# Designing a minibinder against a Patescibacteria Nudix hydrolase

The chemical problem at this site was to cover exposed hydrophobic side chains while satisfying the charged groups and loop backbone around them. The target was a Nudix hydrolase domain-containing protein from the Patescibacteria group, and the binder had 72 residues. All structures and effects here came from computational prediction, with nothing confirmed by experiment.

Target sequence: MNQVVVGIISRETRRGIEYLLLSSKRDFGKFTGFYYPPGGHLENGENEENALVREIKEELRIKVKPINKVAETSSDIKGQLTHWWMCQADTSKIKIQTDEIKNLRWFTREEIIKSKNIWPATKNIFQKYIFDKS

Starting binder: PPRLSEAELDDPAAVLALYRSLPPEERAEYARRIGLADANGKEPYPGAGDGEEDEEELLARLRDVIRAEQRR

Predicted complex (target, then binder):
């Protein structure tokens, strides 16, 4: 079973709370260029919190503090379990560290609800576990 | 290599079972064609495709690849 962590990172601005999503250059068919949270694979023996810190530092060169897990999702076709975490971070000096990232963008709640280019799994997690928990 | 009927191609469980039965190298080639791996062989980004609609899209792409290979 392949295991992955993703981090939901927020900031407060004049537009309200915004969430950090990114898109990949990879060809995902009709989902090409769609947005999702940063993260990556667990290494052997690594716990979820350490994997979050390591992966997001590697991708975006920022330090995150994992706060709490909000969901687990699975994929039979990928043979994979994904762990979704709320994170805090200082996002003032984000620096993309891989050429696999196409775009990095801050989304408001309304933009996540209305945008047609966010992965459906990501929208579902935000609606069910982030927005409906207020 | 097993050949799926059109009825089996319409069955997501049959499509997935065939995919999982493939030799590793052949399975990796199919994974690249449907976006489970990039051109460099990296695995799919996990948050990208863990939903019901995401799985449906991947299975539909997999079905189409299998159908195309069966016509060769």

Each candidate was compared with the parent sequence, meaning the best design up to that point. Mutated residues are the binder's, and the residues they touched are the target's.

## Candidate 1

Isoleucine went in place of both Gly35 and Gly49, loop residues that grazed the target, and glutamine in place of Glu43, whose backbone hydrogen-bonded to Arg26. Predicted engagement of the target waned sharply. No reliable pose emerged. The loop may have needed glycine's flexibility, but no mutation could be blamed individually.

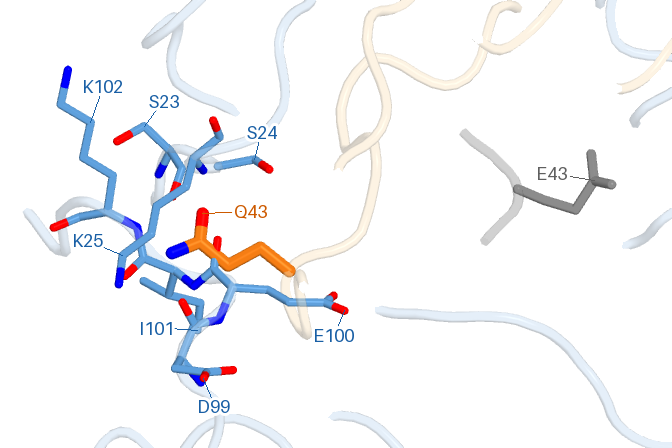
Glutamine at 43, overlaid on the parent's pose near target Lys25 and Glu100, with the old side chain gray, the new orange and target residues blue. Only one of the repeated predictions is pictured each time, with dashes for its possible hydrogen bonds; the description keeps to bonds found in a majority of the models.

## Candidate 2

Proline went in place of Glu55, which hydrogen-bonded from helix 4 to Ser75 and the backbone of Asp76 and Ile77. If you made this mutation, predicted binding went down. The model could not place the binder confidently, plausibly because proline cannot make those side-chain hydrogen bonds.

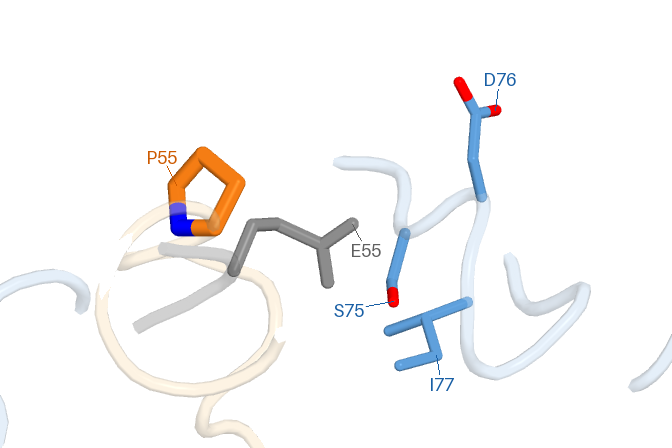
Proline at 55, overlaid on the parent's pose beside target Ser75, Asp76 and Ile77.

## Candidate 3

Aspartate went in place of the same Glu55, the partner of the Ser75–Ile77 stretch. By the model's reckoning, this was a stronger binder, and it became the parent sequence. Asp55 kept the hydrogen bonds and added packing against Ile77. The shorter carboxylate side chain apparently fitted more snugly, despite lying near the like-charged Asp76.

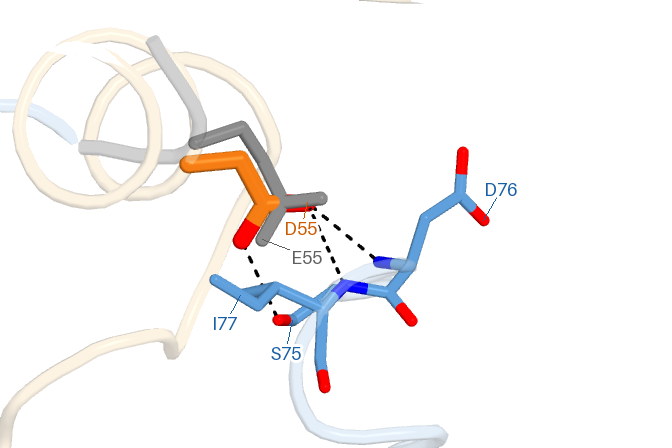
Aspartate at 55 beside target Ser75, Asp76 and Ile77.

## Candidate 4

Glutamate went in place of Asp54, which lay against Trp119 and Ala121 and hydrogen-bonded to the latter's backbone. Predicted engagement intensified, and the mutation was carried forward. The pose shifted, and Glu54 kept those contacts while reaching Phe31 and Pro120. Its extra methylene probably let it cover more hydrophobic surface without giving up the hydrogen bond.

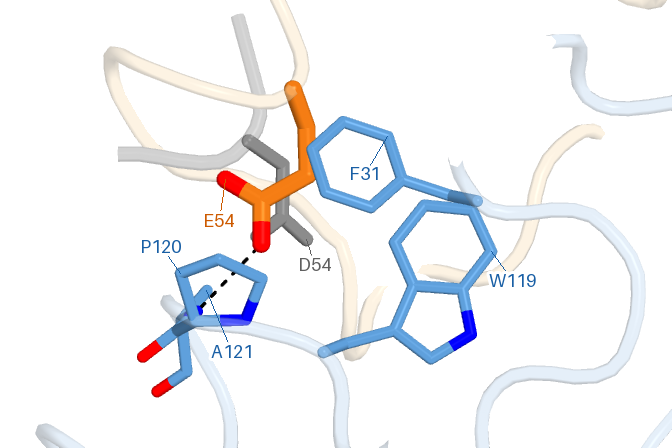
Glutamate at 54 among target Phe31, Trp119, Pro120 and Ala121.

## Candidate 5

Leucine went in place of Asp50, a loop residue salt-bridged to Lys78 and hydrogen-bonded to Gln80 and Thr82. In helix 4, aspartate went in place of Glu53, which touched Pro120, and methionine in place of Leu58, which touched Lys78. With these mutations, predicted binding went down steeply. Met58 found Phe28 and Ile77, but Leu50 and Asp53 hardly reached the target. Losing Asp50's polar network was a likely, though unisolated, cause.

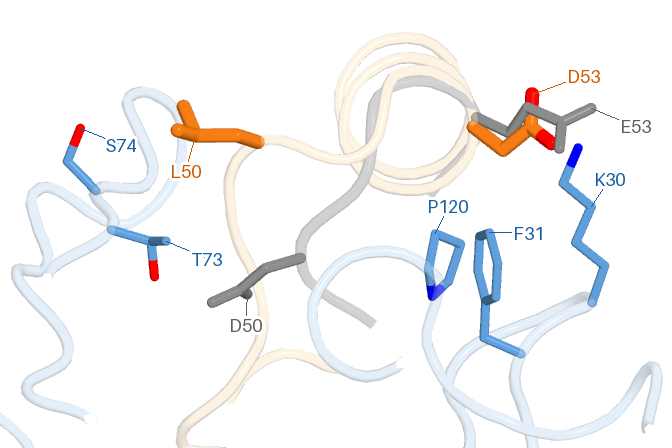
Leucine at 50 and aspartate at 53 near target Thr73, Ser74 and Pro120, with the old binder overlaid on the new pose.

## Candidate 6

Alanine went in place of Glu25, which had no lasting contact, leucine in place of Ala37, which grazed Arg26, and arginine in place of Glu43, which sat against Glu100 and bonded through its backbone to Arg26. The model rated this a stronger binder, and all three mutations entered the parent sequence.

Arg43 lay against Asn2 and His41 and hydrogen-bonded to His41 and the Lys78 backbone, while Ala25 and Leu37 made no lasting contact. Trading charge repulsion for new bonds may explain the gain, although arginine was never tested alone.

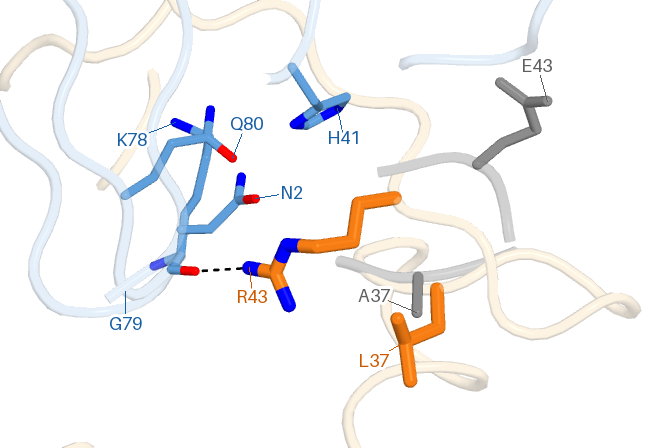
Arginine at 43 and leucine at 37, with target Asn2, His41 and Lys78, and the old binder overlaid on the new pose.

## Candidate 7

Histidine went in place of Leu16, which touched Ile77 from helix 2, leucine in place of Glu53, beside Pro120, and glutamine in place of Glu54, bonded to Ala121. Predicted engagement fell sharply. Without a trustworthy pose, the cause stayed open, though losing the charge at 54 could have contributed.

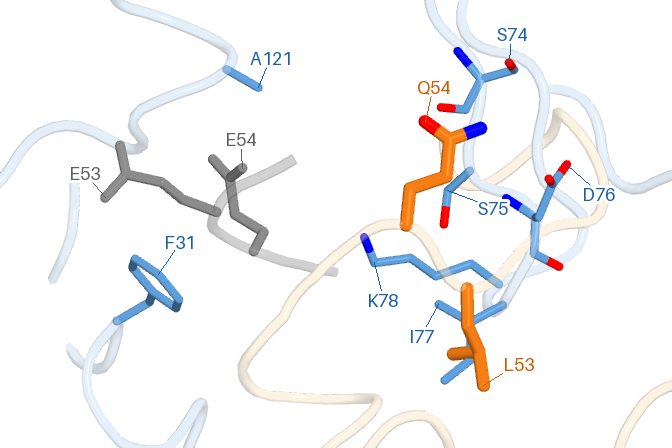
Glutamine at 54 and leucine at 53, overlaid on the parent's pose near target Phe31 and Ala121.

## Candidate 8

Serine went in place of Gly51, which grazed Ala121, aspartate in place of Glu54, which reached Phe31, and glutamine in place of Leu59, which touched Ile77. If you made these mutations, predicted binding dropped. Ser51 only brushed Pro120 and Gln59 still met Ile77, but Asp54 lost Phe31. That agreed with candidate 4, although the other mutations may have mattered.

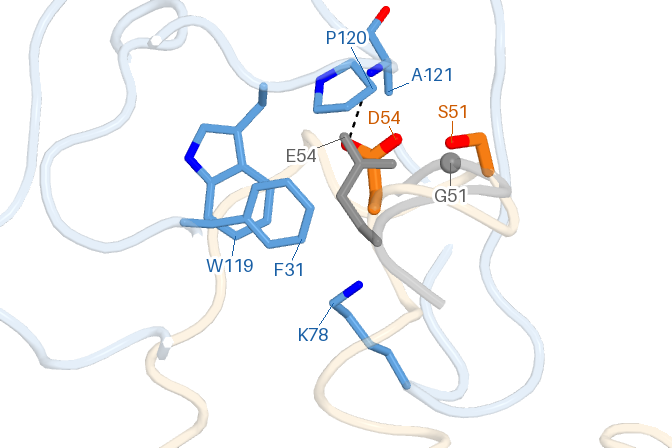
Aspartate at 54 and serine at 51 near target Phe31, Trp119 and Pro120.

## Candidate 9

Arginine went in place of Leu16, which touched Ile77, and asparagine in place of Asp38, salt-bridged to Arg26. Glycine went in place of Ala48, which nestled against Tyr36 and Trp84 and hydrogen-bonded to Thr122. By the model's reckoning, this was a weaker binder. Arg16 gained a salt bridge to Asp76, but Asn38 lost the one to Arg26, and Gly48 kept only its backbone bonds. The losses apparently outweighed the gain.

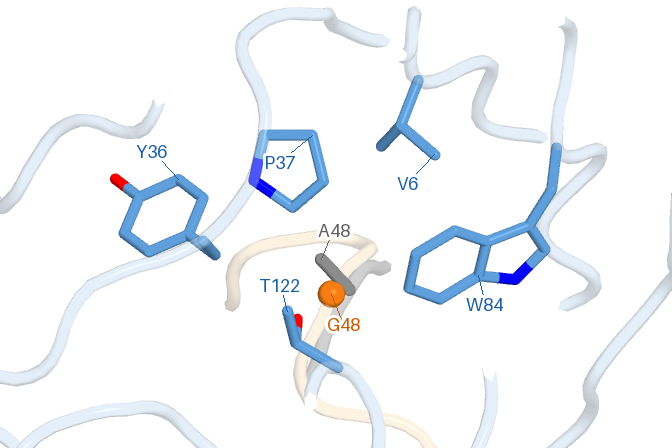
Glycine at 48 near target Tyr36, Trp84 and Thr122.

## Candidate 10

Threonine went in place of Ser5, a loop residue with no lasting target contact. Predicted engagement persisted essentially unchanged, and the parent sequence was kept. Thr5 also stayed clear of the target, so its extra methyl presumably had nothing to act on.

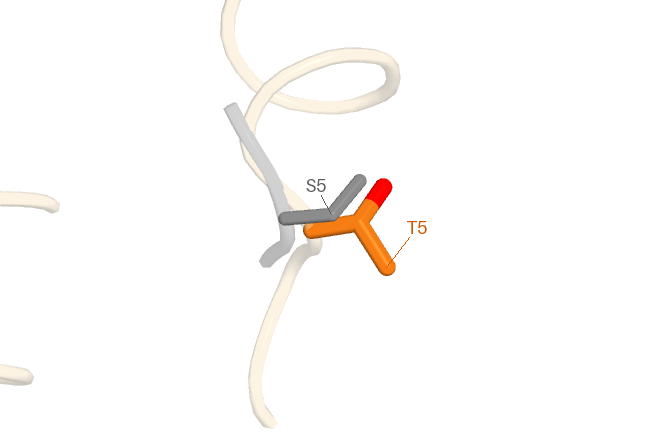
Threonine at 5, with no target residue close enough to draw.

## Candidate 11

Serine went in place of Arg61, which hydrogen-bonded from helix 4 to the Phe28 backbone. If you made this mutation, predicted binding went down. Ser61 held no contact, probably because it was too short to reach that loop.

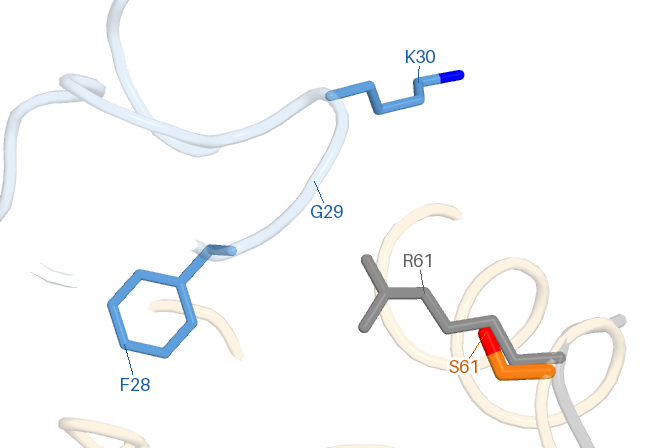
Serine at 61 near target Phe28, Gly29 and Lys30.

## Candidate 12

Isoleucine went in place of Leu58, which rested on Ile77 and Lys78. The model judged this a weaker binder. Ile58 touched the same residues, but the binder's Asp55 lost its salt bridge to Lys78 and its Leu36 left Ile77. Branching closer to the backbone may have disturbed the surrounding fit.

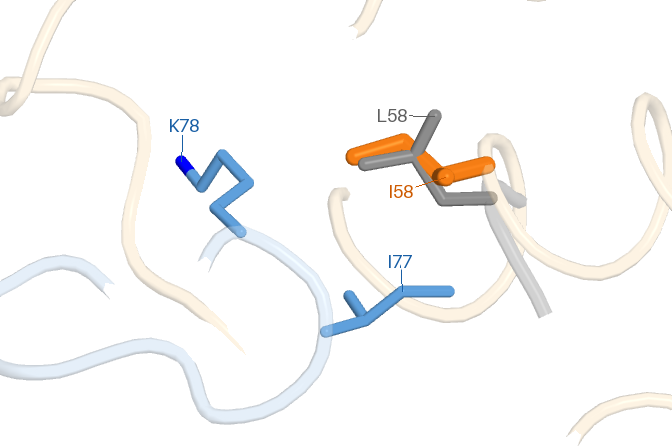
Isoleucine at 58 against target Ile77 and Lys78.

## Candidate 13

Leucine went in place of Glu54, which packed among Phe31, Trp119 and Pro120 and bonded to the Ala121 backbone. Predicted engagement waned drastically. No convincing pose was found, suggesting that hydrophobic bulk could not substitute for a hydrogen-bonding carboxylate.

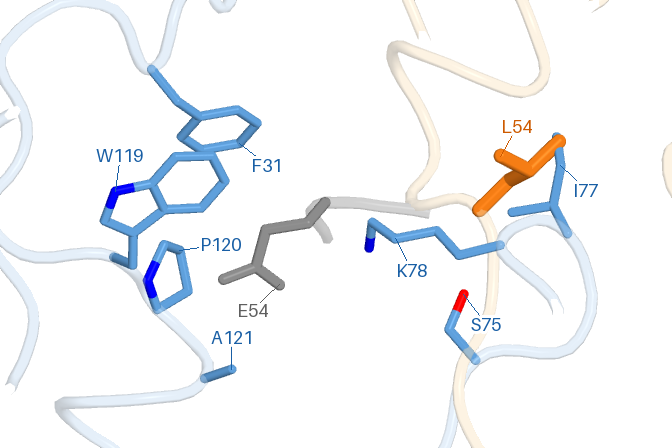
Leucine at 54, overlaid on the parent's pose near target Phe31, Trp119 and Ala121.

## Candidate 14

Proline went in place of Arg43, bonded to His41 and Lys78, phenylalanine in place of Tyr45, which touched Phe28, Lys78 and Trp119, and glutamate in place of Leu58, on Ile77 and Lys78. Together they sent predicted binding far down. Glu58 gained a salt bridge to Lys78, but Pro43 lost its bond there, Phe45 moved toward Val6 and Tyr36, and the binder's Ala48 let go of Thr122. The loop seemed to have been reseated, with no single culprit identifiable.

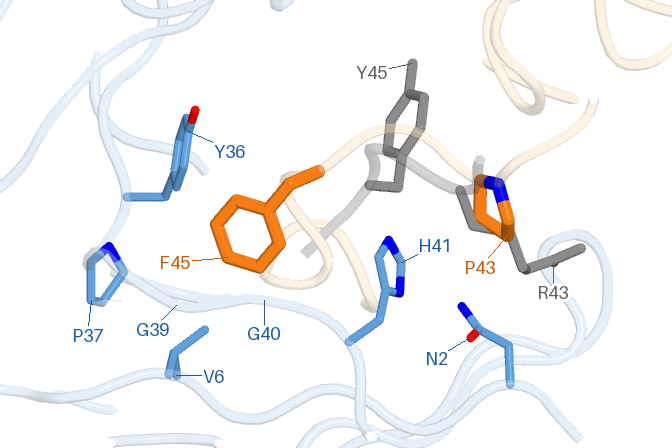
Phenylalanine at 45 and proline at 43 near target Val6, Tyr36 and His41, with the old binder overlaid on the new pose.

## Candidate 15

Glutamine went in place of Pro44, a loop residue lying on Arg26 and Phe28. By the model's reckoning, this was a weaker binder. Gln44 hydrogen-bonded to Arg26 but left Phe28, and the binder's Arg43 lost its bond to His41. The longer polar side chain may have unsettled the loop.

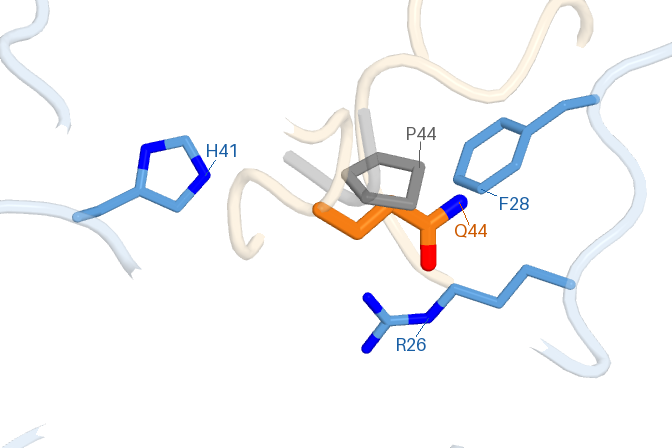
Glutamine at 44 near target Arg26, Phe28 and His41.

## Candidate 16

Histidine went in place of Glu54, which spanned Phe31 and the Trp119–Ala121 stretch. Predicted engagement dropped steeply. His54 still touched Phe31 and Trp119, but hydrogen-bonded to Lys78 instead of Ala121. Ala121 begins near the start of a target helix, where exposed backbone amides would plausibly prefer a carboxylate.

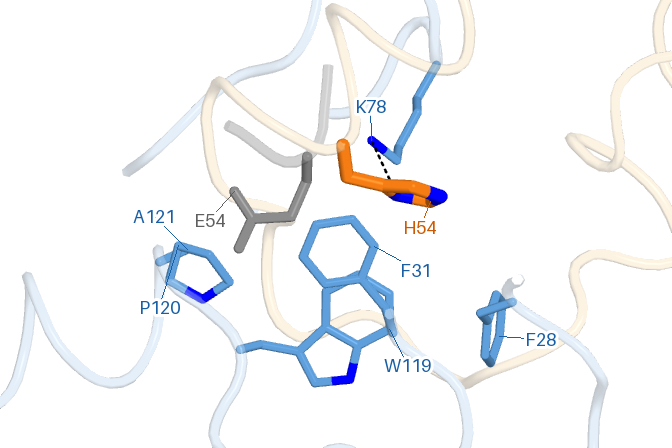
Histidine at 54 near target Phe31, Lys78, Trp119 and Ala121.

## Candidate 17

Asparagine went in place of Asp38, paired with Arg26, leucine in place of Ala48, against Tyr36, Trp84 and Thr122, and alanine in place of Leu59, on Ile77. If you made these mutations, predicted binding went far down. Asn38 and Ala59 barely reached their partners, and Leu48 moved to Phe28, Lys78 and Trp119. Leucine may have been too large for alanine's niche, though all three positions lost contacts.

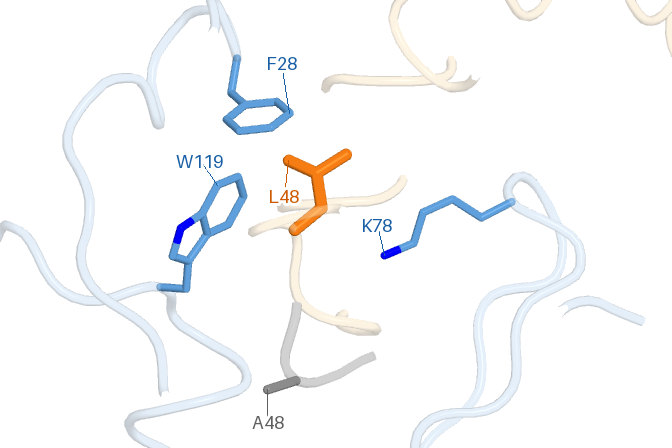
Leucine at 48 near target Phe28, Lys78 and Trp119, with the old binder overlaid on the new pose.

## Candidate 18

Alanine went in place of Pro44, which lay on Arg26 and Phe28. The model rated it about as good a binder as the parent sequence, which was retained. Ala44 lost that packing, but its backbone hydrogen-bonded to Arg26, as did those of the binder's Gly35 and Leu37. These bonds perhaps offset the losses, which included the binder's Asp38 salt bridge.

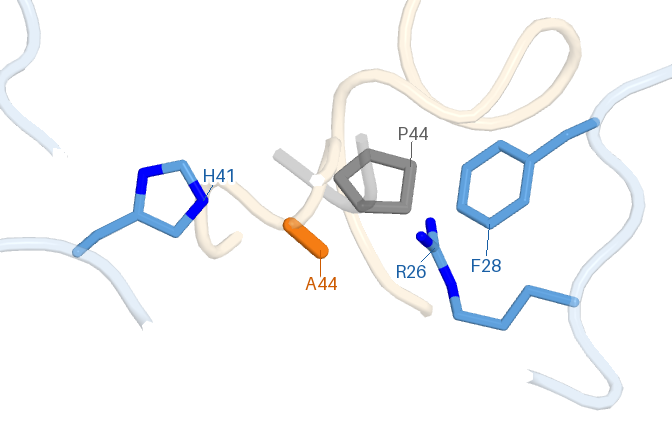
Alanine at 44 near target Arg26, Phe28 and His41.

## Candidate 19

Glutamate went in place of that same Pro44, the neighbor of Arg26 and Phe28. Predicted engagement waned. Glu44 still touched Arg26, but left Phe28 and approached Glu100, where repulsion probably added to the cost of a long polar side chain.

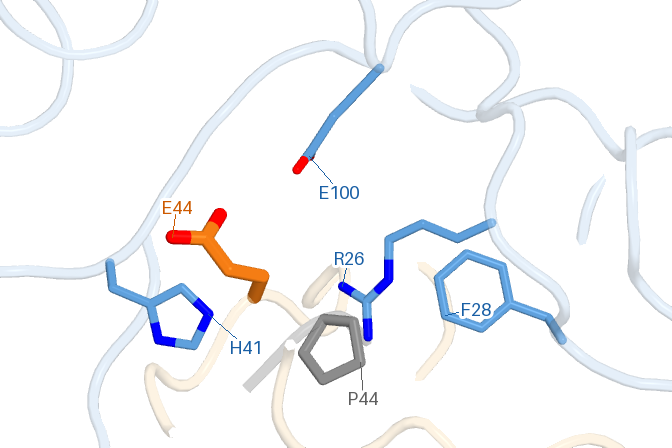
Glutamate at 44 near target Arg26, Phe28 and Glu100.

## What this target wanted

Candidate 6 was the best overall, with a confidently modelled interface and far better predicted binding than the start. It carried Ala25, Leu37, Arg43, Glu54 and Asp55.

Final binder: PPRLSEAELDDPAAVLALYRSLPPAERAEYARRIGLLDANGKRPYPGAGDGEEEDEELLARLRDVIRAEQRR

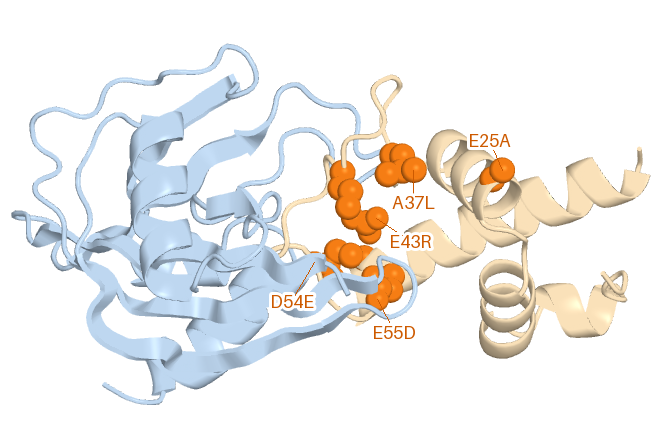
The final complex, with the target pale blue, the binder pale orange and side chains changed from the start as orange spheres.

The predictions favored carboxylates of the right length in helix 4: glutamate at 54, reaching both Phe31 and the Ala121 backbone, and aspartate at 55, against Ser75, Ile77 and Lys78. Binder leucines 16, 36, 58, 59 and 62 covered Ile77, and position 61 did better with arginine's reach than with serine.

In the binder's loop, the predictions favored a compact residue at 44. With less certainty, since these changed only in groups, they also favored aspartate at 38 and 50 facing Arg26 and Lys78, arginine at 43, tyrosine at 45 and alanine at 48. They argued against leucine or histidine at 54, proline at 55, isoleucine at 58, long polar side chains at 44 and acids near the target's Glu100.